Interviewer: The starting design is a nanobody against an MPN domain-containing protein from an unclassified Nitrospirota bacterium.

Target: MFFFSRKSQIIIPDYLYDQMMDHARDEYPNECYGVLVGNPMNKIVFEVNRIYNLENDRTVDRYSFNPQELKLIQHTAKIQSLDILGFYHSHPDRGDKPSGYDREAAYPGYSYIIISINKEKKISAKSWSFSSEKEPFKEDEITVRKQKT

Starting nanobody: QVQLVESGGGLVQAGGSLRLSCAVSGRTLSTSDVGWFRQAPGKEREFVATILSILDLELYADSVKGRFTISRDTAKNMVFLQMNSLKIEDTALYYCAVARGGFGGRYGRASSYAYWGQGTQVTVSS

This is the structural model for those sequences.
């Protein structure tokens, strides 16, 4: 019997989406990394936070972040009745699909936004998630909403 | 200096239970991810369970879901693995390990862990 999972979505105000894209441009040709914080009930992102990938020895995967920094981000979010919704990173000169390393570095239930940026600064992004250890990444819906005043 | 000492292993009948303990020193559990791995003779080290310090997540290998429970006591700086409904194929040397630091979701890979204990043997008999 086939069970159809609901497609996850993440809703990002345009100015926050632009902040992620600016981060990718700022760090090109290096990978950039960040955390998305928002309302877990409606999946609307309220802030994005740049984070460092640690300068780890080469025996650690390239995704090693400071746990104290992540703990602070999560604690600050919880005080505001928010939570971590997901993460983003960039693929300089690569596509916006996850690699096998990206899948193995990921936790279930979070949105992973992969930003593709190339030499001409052409940018695209897709969001990915999975719900269990053996599932592959599935593409999520990413919705960019214009901020109105 | 980070040290990990496992205990609680032993011989147990299939269907039985054991509780493993991992005493961690030199690193605080409130900021550390700790995993359990196991290695049967002639096999590669295999992921069992991990408990994250920051995302309130307990993650399990599919082979142990519903039978094993990872937990921690941050005040005592200890991590535990409750193993229920044990099977002969659970026979292995069980290690606890502390992640290298930084957030990375490769919790199922031994290479994501920098510090390891010497292991405690679990033997499940029919």
């Amino acid at each position: 019997m086939f069970f159809f999972s609901r497609k996850s979505q993440i809703i990002i105000p345009d100015y926050l989406y632009d902040q992620m894209m600016d981060h990718a441009r700022d760090e090109y040709p290096n990978e950039c990394y960040g955390v998305l914080v928002g309302n877990p009930m409606n999946k609307i992102v309220f802030e994005v936070n740049r984070i460092y990938n640690l300068e780890n020895d080469r025996t650690v995967d390239r995704y090693s972040f400071n746990p104290q920094e992540l703990k602070l981000i999560q604690h600050t979010a919880k005080i505001q009745s928010l939570d971590i919704l997901g993460f983003y990173h960039s693929h300089p000169d690569r596509g916006d699909k996850p690699s096998g390393y990206d899948r193995e570095a990921a936790y279930p239930g979070y949105s992973y936004i992969i930003i593709s940026i190339n030499k001409e600064k052409k940018i695209s992004a897709k969001s990915w998630s999975f719900s269990s250890e053996k599932e592959p990444f599935k593409e999520d819906e990413i919705t960019v909403r214009k901020q109105k005043t | 200096q980070v040290q990990l000492v496992e205990s609680g292993g032993g011989l147990v009948q299939a269907g039985g239970s054991l509780r493993l303990s991992c005493a961690v020193s030199g690193r605080t559990l409130s900021t550390s991810d700790v995993g359990w791995f196991r290695q049967a003779p002639g096999k590669e080290r295999e992921f069992v369970a991990t408990i994250l310090s920051i995302l309130d997540l307990e993650l399990y290998a599919d082979s142990v879901k519903g039978r094993f429970t990872i937990s921690r006591d941050t005040a005592k700086n200890m991590v535990f693995l409750q193993m229920n409904s044990l099977k002969i194929e659970d026979t292995a040397l069980y290690y606890c390990a502390v992640a290298r630091g930084g957030f990375g979701g490769r919790y199922g890979r031994a290479s994501s862990y920098a510090y390891w204990g010497q292991g405690t043997q679990v033997t499940v008999s029919s």

How does it sit?

Designer: Numbering each chain sequentially, the binder's CDR2 leucines 52, 55, 57 and 59 gather around target Y107. In CDR3, F103 packs against target F65, L70, F87 and Y107, while R106 and R109 form salt bridges to an acidic patch, target D61 and E104. Every structure and binding effect here is computed, not measured.

Interviewer: Is L55N likely to make the binder stickier?

Designer: No, likely less sticky. L55 lies against target Y107 and Y110, and with asparagine no reliable pose emerges. A polar amide probably suits those rings poorly.

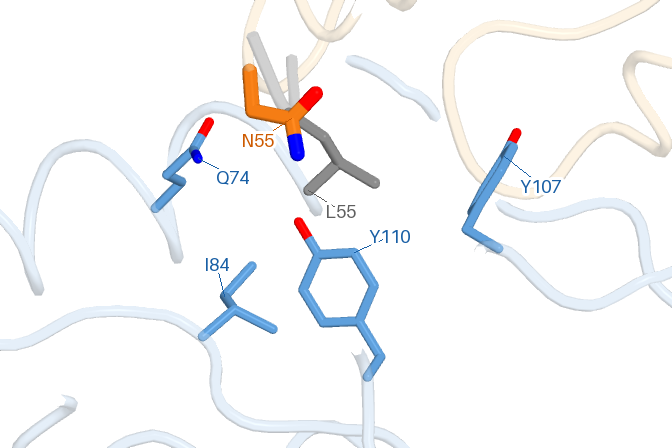
L55N is overlaid on the earlier pose near target Y107 and Y110, with the old side chain gray, the new one orange and target residues blue. In every panel, a dashed line is a polar contact in that particular model; some don't hold up in repeat predictions, and the text doesn't count them.

Interviewer: Characterise the outcome of L55R+R106G+Y107M.

Designer: Predicted binding is impaired, with no dependable pose. The mutant gives up a CDR2 leucine, R106's salt bridges to target D61 and E104, and the binder tyrosine touching target Y107. Any of these could matter.

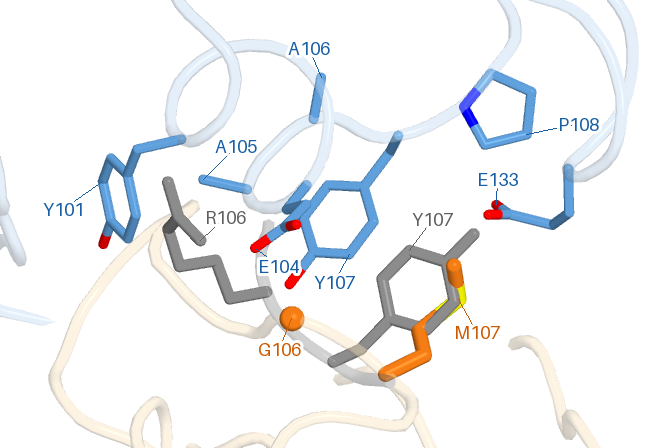
R106G and Y107M are shown with target Y101, E104 and Y107.

Interviewer: Suppose F103Y were present. Would the binder be poorer?

Designer: No, it is predicted to be about as good. Tyrosine still packs on target F65, L70 and Y107, trading F87 for P67 and losing the backbone hydrogen bond to F65. The pocket seems to accept either ring. The starting sequence remains the working design.

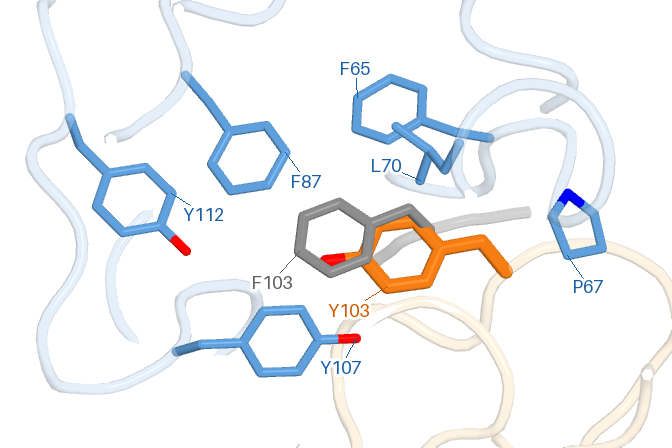
F103Y is shown among target F65, P67, L70, F87 and Y107.

Interviewer: Is L55V+F103L+Y107D likely to make it stickier?

Designer: No, likely less sticky, and its placement becomes uncertain. Two hydrophobic side chains shrink and a third turns acidic, all beside target Y107. That may weaken the nonpolar cluster, though no swap can be singled out.

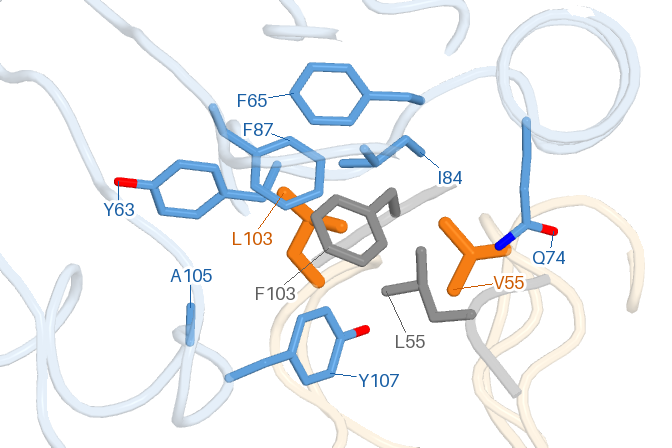
F103L and L55V are shown with target F65, F87 and Y107.

Interviewer: How would you characterise L52G?

Designer: Impaired binding is expected, without a trustworthy pose. Glycine removes the side chain resting on target Y107 and may also loosen CDR2.

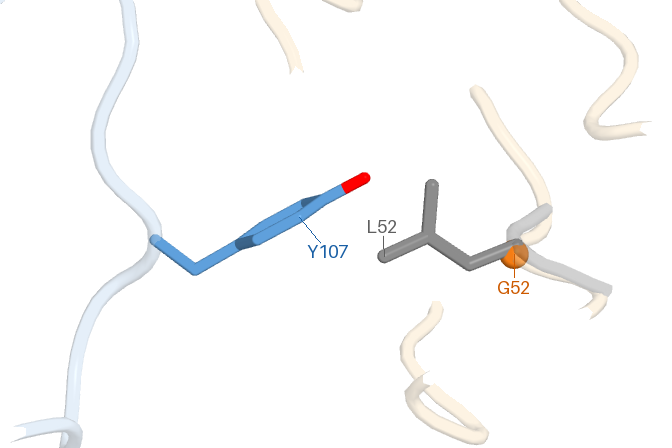
L52G is shown beside target Y107.

Interviewer: Would I54A make it a poorer binder?

Designer: No, a better one in the prediction. In CDR2, isoleucine presses on target L70 and K71, whereas alanine meets P67; binder F103 also loses its packing on F65. The contacts don't clearly explain the gain, but a smaller residue may sit more easily against this helix. I54A enters the working design.

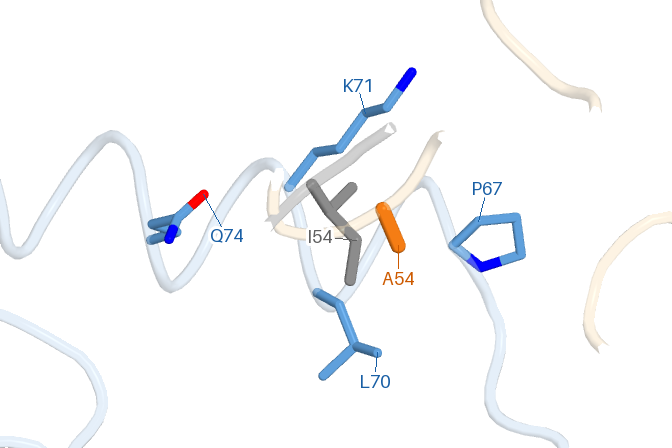
I54A is shown with target P67, L70 and K71.

Interviewer: Is G108R likely to add stickiness?

Designer: Yes, likely much stickier. This CDR3 glycine has no consistent contact, while arginine reaches target E133, despite passing near the positive target R103. Binder T31 gains contact with target Q68, and binder D62 with the like-charged E133, while binder Y107 leaves target P108. Reaching a new acidic partner plausibly helps. The working design now carries I54A+G108R.

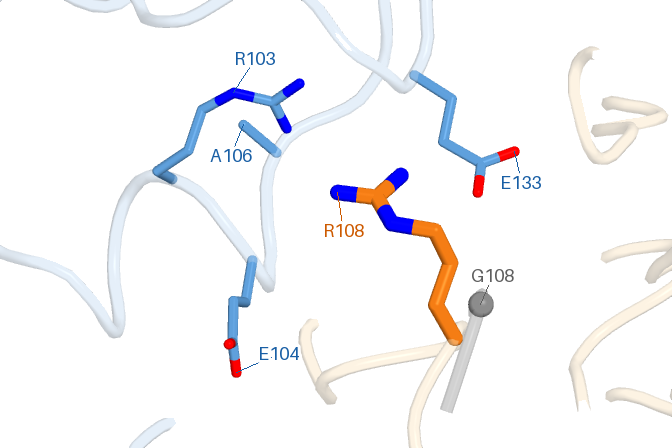
G108R is shown with target R103, E104 and E133.

Interviewer: Characterise the outcome of F103M.

Designer: Modelled binding is severely impaired, and no convincing pose remains. In this background, flexible methionine apparently cannot replace the rigid ring among target F65, L70, F87 and Y107.

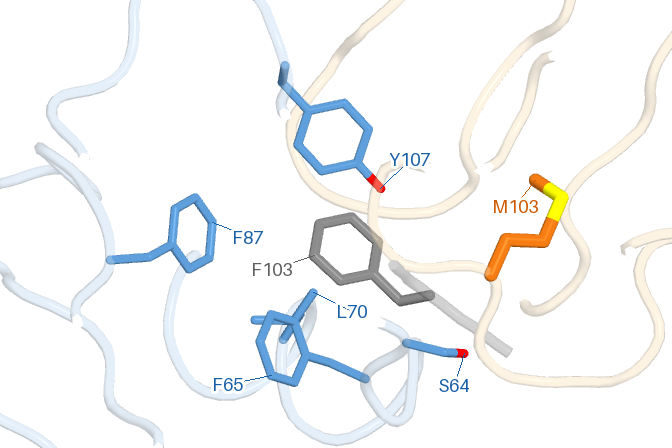
F103M is shown among target F65, L70, F87 and Y107.

Interviewer: Suppose G105R were present. Would binding suffer?

Designer: No, it should be about as good, by prediction. This CDR3 glycine only grazes the target; arginine forms salt bridges to target E55 and D61 and a hydrogen bond to S64. But binder R106 loses its bridge to target E104, and nearby backbone bonds shift, so gains and losses may cancel. The swap is not kept.

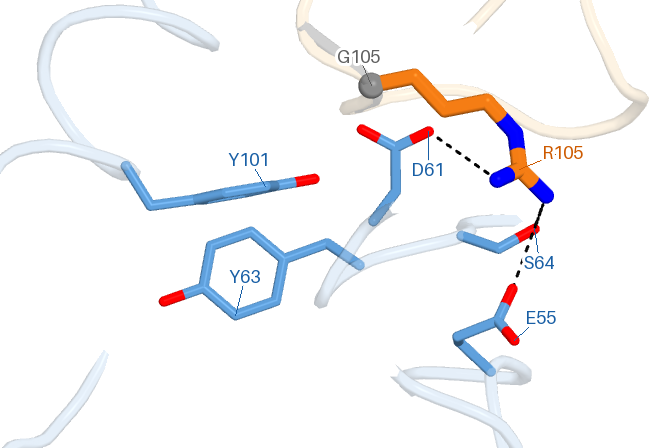
G105R is shown with target E55, D61 and S64.

Interviewer: Is S30N likely to make it stickier?

Designer: No, likely unchanged. This CDR1 position bonds to target K71 through its backbone, which asparagine does too. Serine stays.

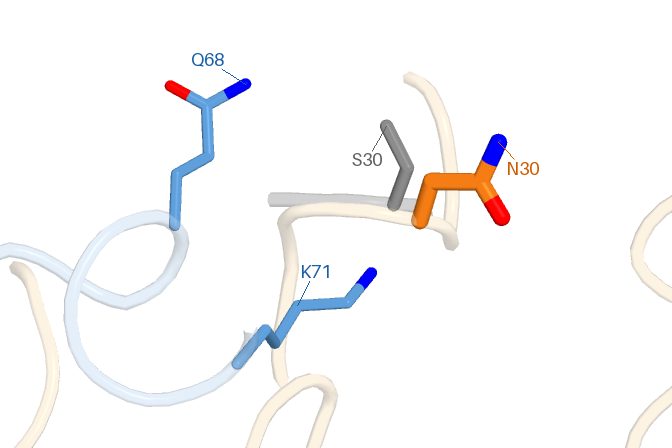
S30N is shown near target Q68 and K71.

Interviewer: What is the outcome of S53G+L57K+F103Y?

Designer: Predicted binding is greatly impaired. Glycine loses serine's faint touch on target P67 and K71, lysine shifts from target Y107 to Y110, and tyrosine keeps the pocket packing but bonds to target Y112 instead of the F65 backbone. Binder S30 and R106 also lose hydrogen bonds. Since F103Y alone is neutral in the starting design, suspicion leans toward the CDR2 swaps.

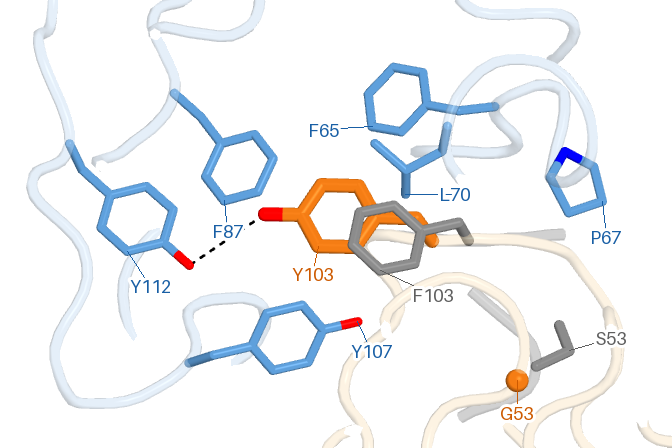
F103Y and S53G are shown with target F65, P67, L70 and Y112.

Interviewer: Would S32T+F103M+S111I give a poorer binder?

Designer: No, the model expects a better one. In CDR3, isoleucine packs on target V60, which serine only brushes. Methionine keeps the backbone bond to target F65 and packs on L70 and Y107, while T32 in CDR1, like serine, has no lasting contact. Binder L57 gains target Y110, though binder R106 loses its bridge to E104. Because F103M alone fares so badly, its companions presumably compensate, perhaps through V60. All three join the working design.

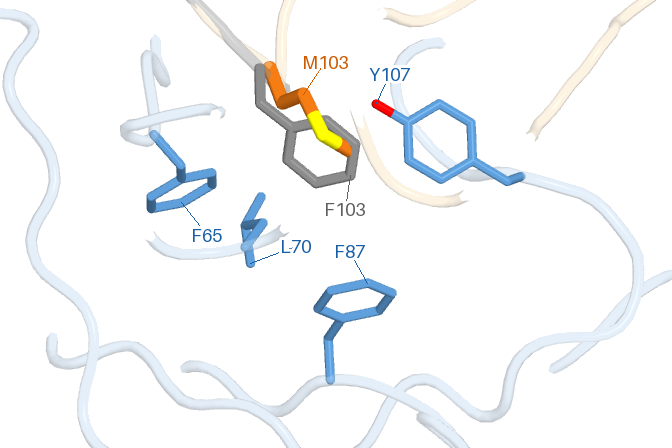
F103M is shown with target F65, L70, F87 and Y107.

Interviewer: Is L57I+M103E+I111L likely to be stickier?

Designer: No, likely far less sticky, with no settled pose. Glutamate brings a charge to the nonpolar pocket at target L70 and Y107, a plausible cause. However, the other swaps reshape side chains touching target Y107, Y110 and V60.

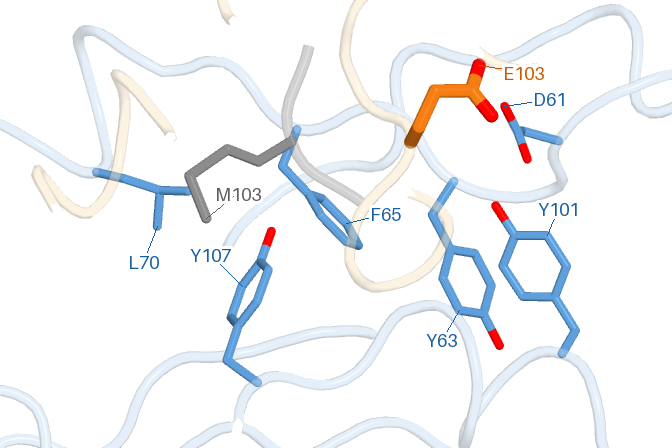
M103E is overlaid on the earlier pose near target F65, L70 and Y107.

Interviewer: Characterise D56H+R100L+M103I.

Designer: Computed binding is heavily impaired, and the pose is again unreliable. D56 in CDR2 only skims target Q74, R100 in CDR3 lies on target V60, and M103 occupies the pocket. Branched isoleucine may fit poorly there, but the effects cannot be separated.

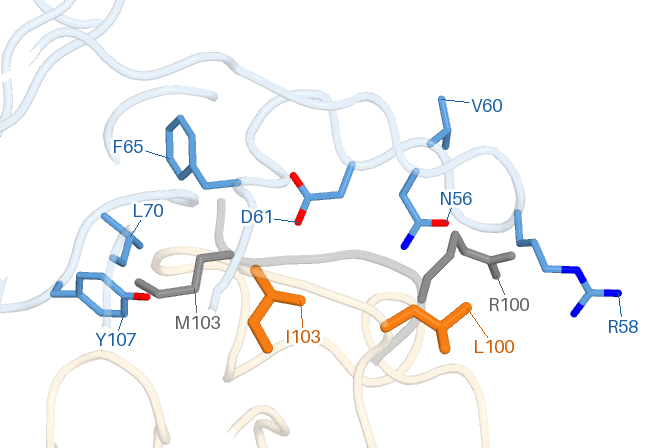
M103I and R100L are shown with target V60, F65, L70 and Y107.

Interviewer: Suppose L57H+L59V+G105A were present. Would it be poorer?

Designer: Yes, it is predicted to be poorer. Histidine retains only a glancing touch on target Y107, and valine loses Y107 and P108. Alanine gains packing on target D61, and binder L55 on Y110, but these apparently don't offset the thinner CDR2 contact.

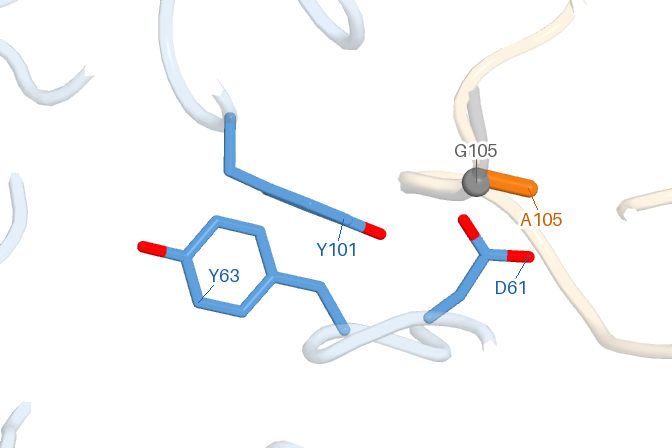
G105A is shown with target D61, Y63 and Y101.

Interviewer: Which design comes out best?

Designer: The one carrying S32T+I54A+F103M+G108R+S111I. It is predicted to bind far better than the start, with a confidently modelled interface in which binder R108 forms a salt bridge to target E133.

Final nanobody: QVQLVESGGGLVQAGGSLRLSCAVSGRTLSTTDVGWFRQAPGKEREFVATILSALDLELYADSVKGRFTISRDTAKNMVFLQMNSLKIEDTALYYCAVARGGMGGRYRRAISYAYWGQGTQVTVSS

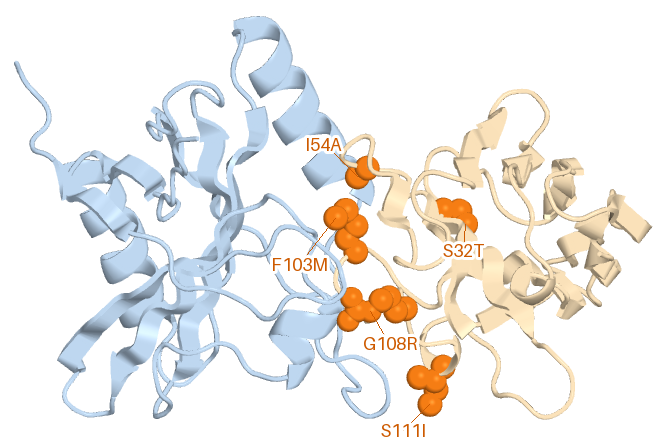
The final complex has the target pale blue, the binder pale orange and side chains that differ from the start as orange spheres.

Interviewer: What does this target want from a binder?

Designer: The predictions favor leucines at binder positions 52, 55, 57 and 59 around target Y107, and a small residue at 54 beside the P67 helix. Position 103 suits an aromatic ring, with methionine favored only alongside T32 and I111, the latter covering target V60. Arginines at 106, 108 and 109 meet target D61, E133 and E104, with R108 giving the largest predicted gain from a single swap.

They disfavor shrinking the CDR2 leucines or making them polar and, less certainly, removing R106 or putting a charged or branched aliphatic residue at 103. Extra salt bridges need not help when they displace existing ones.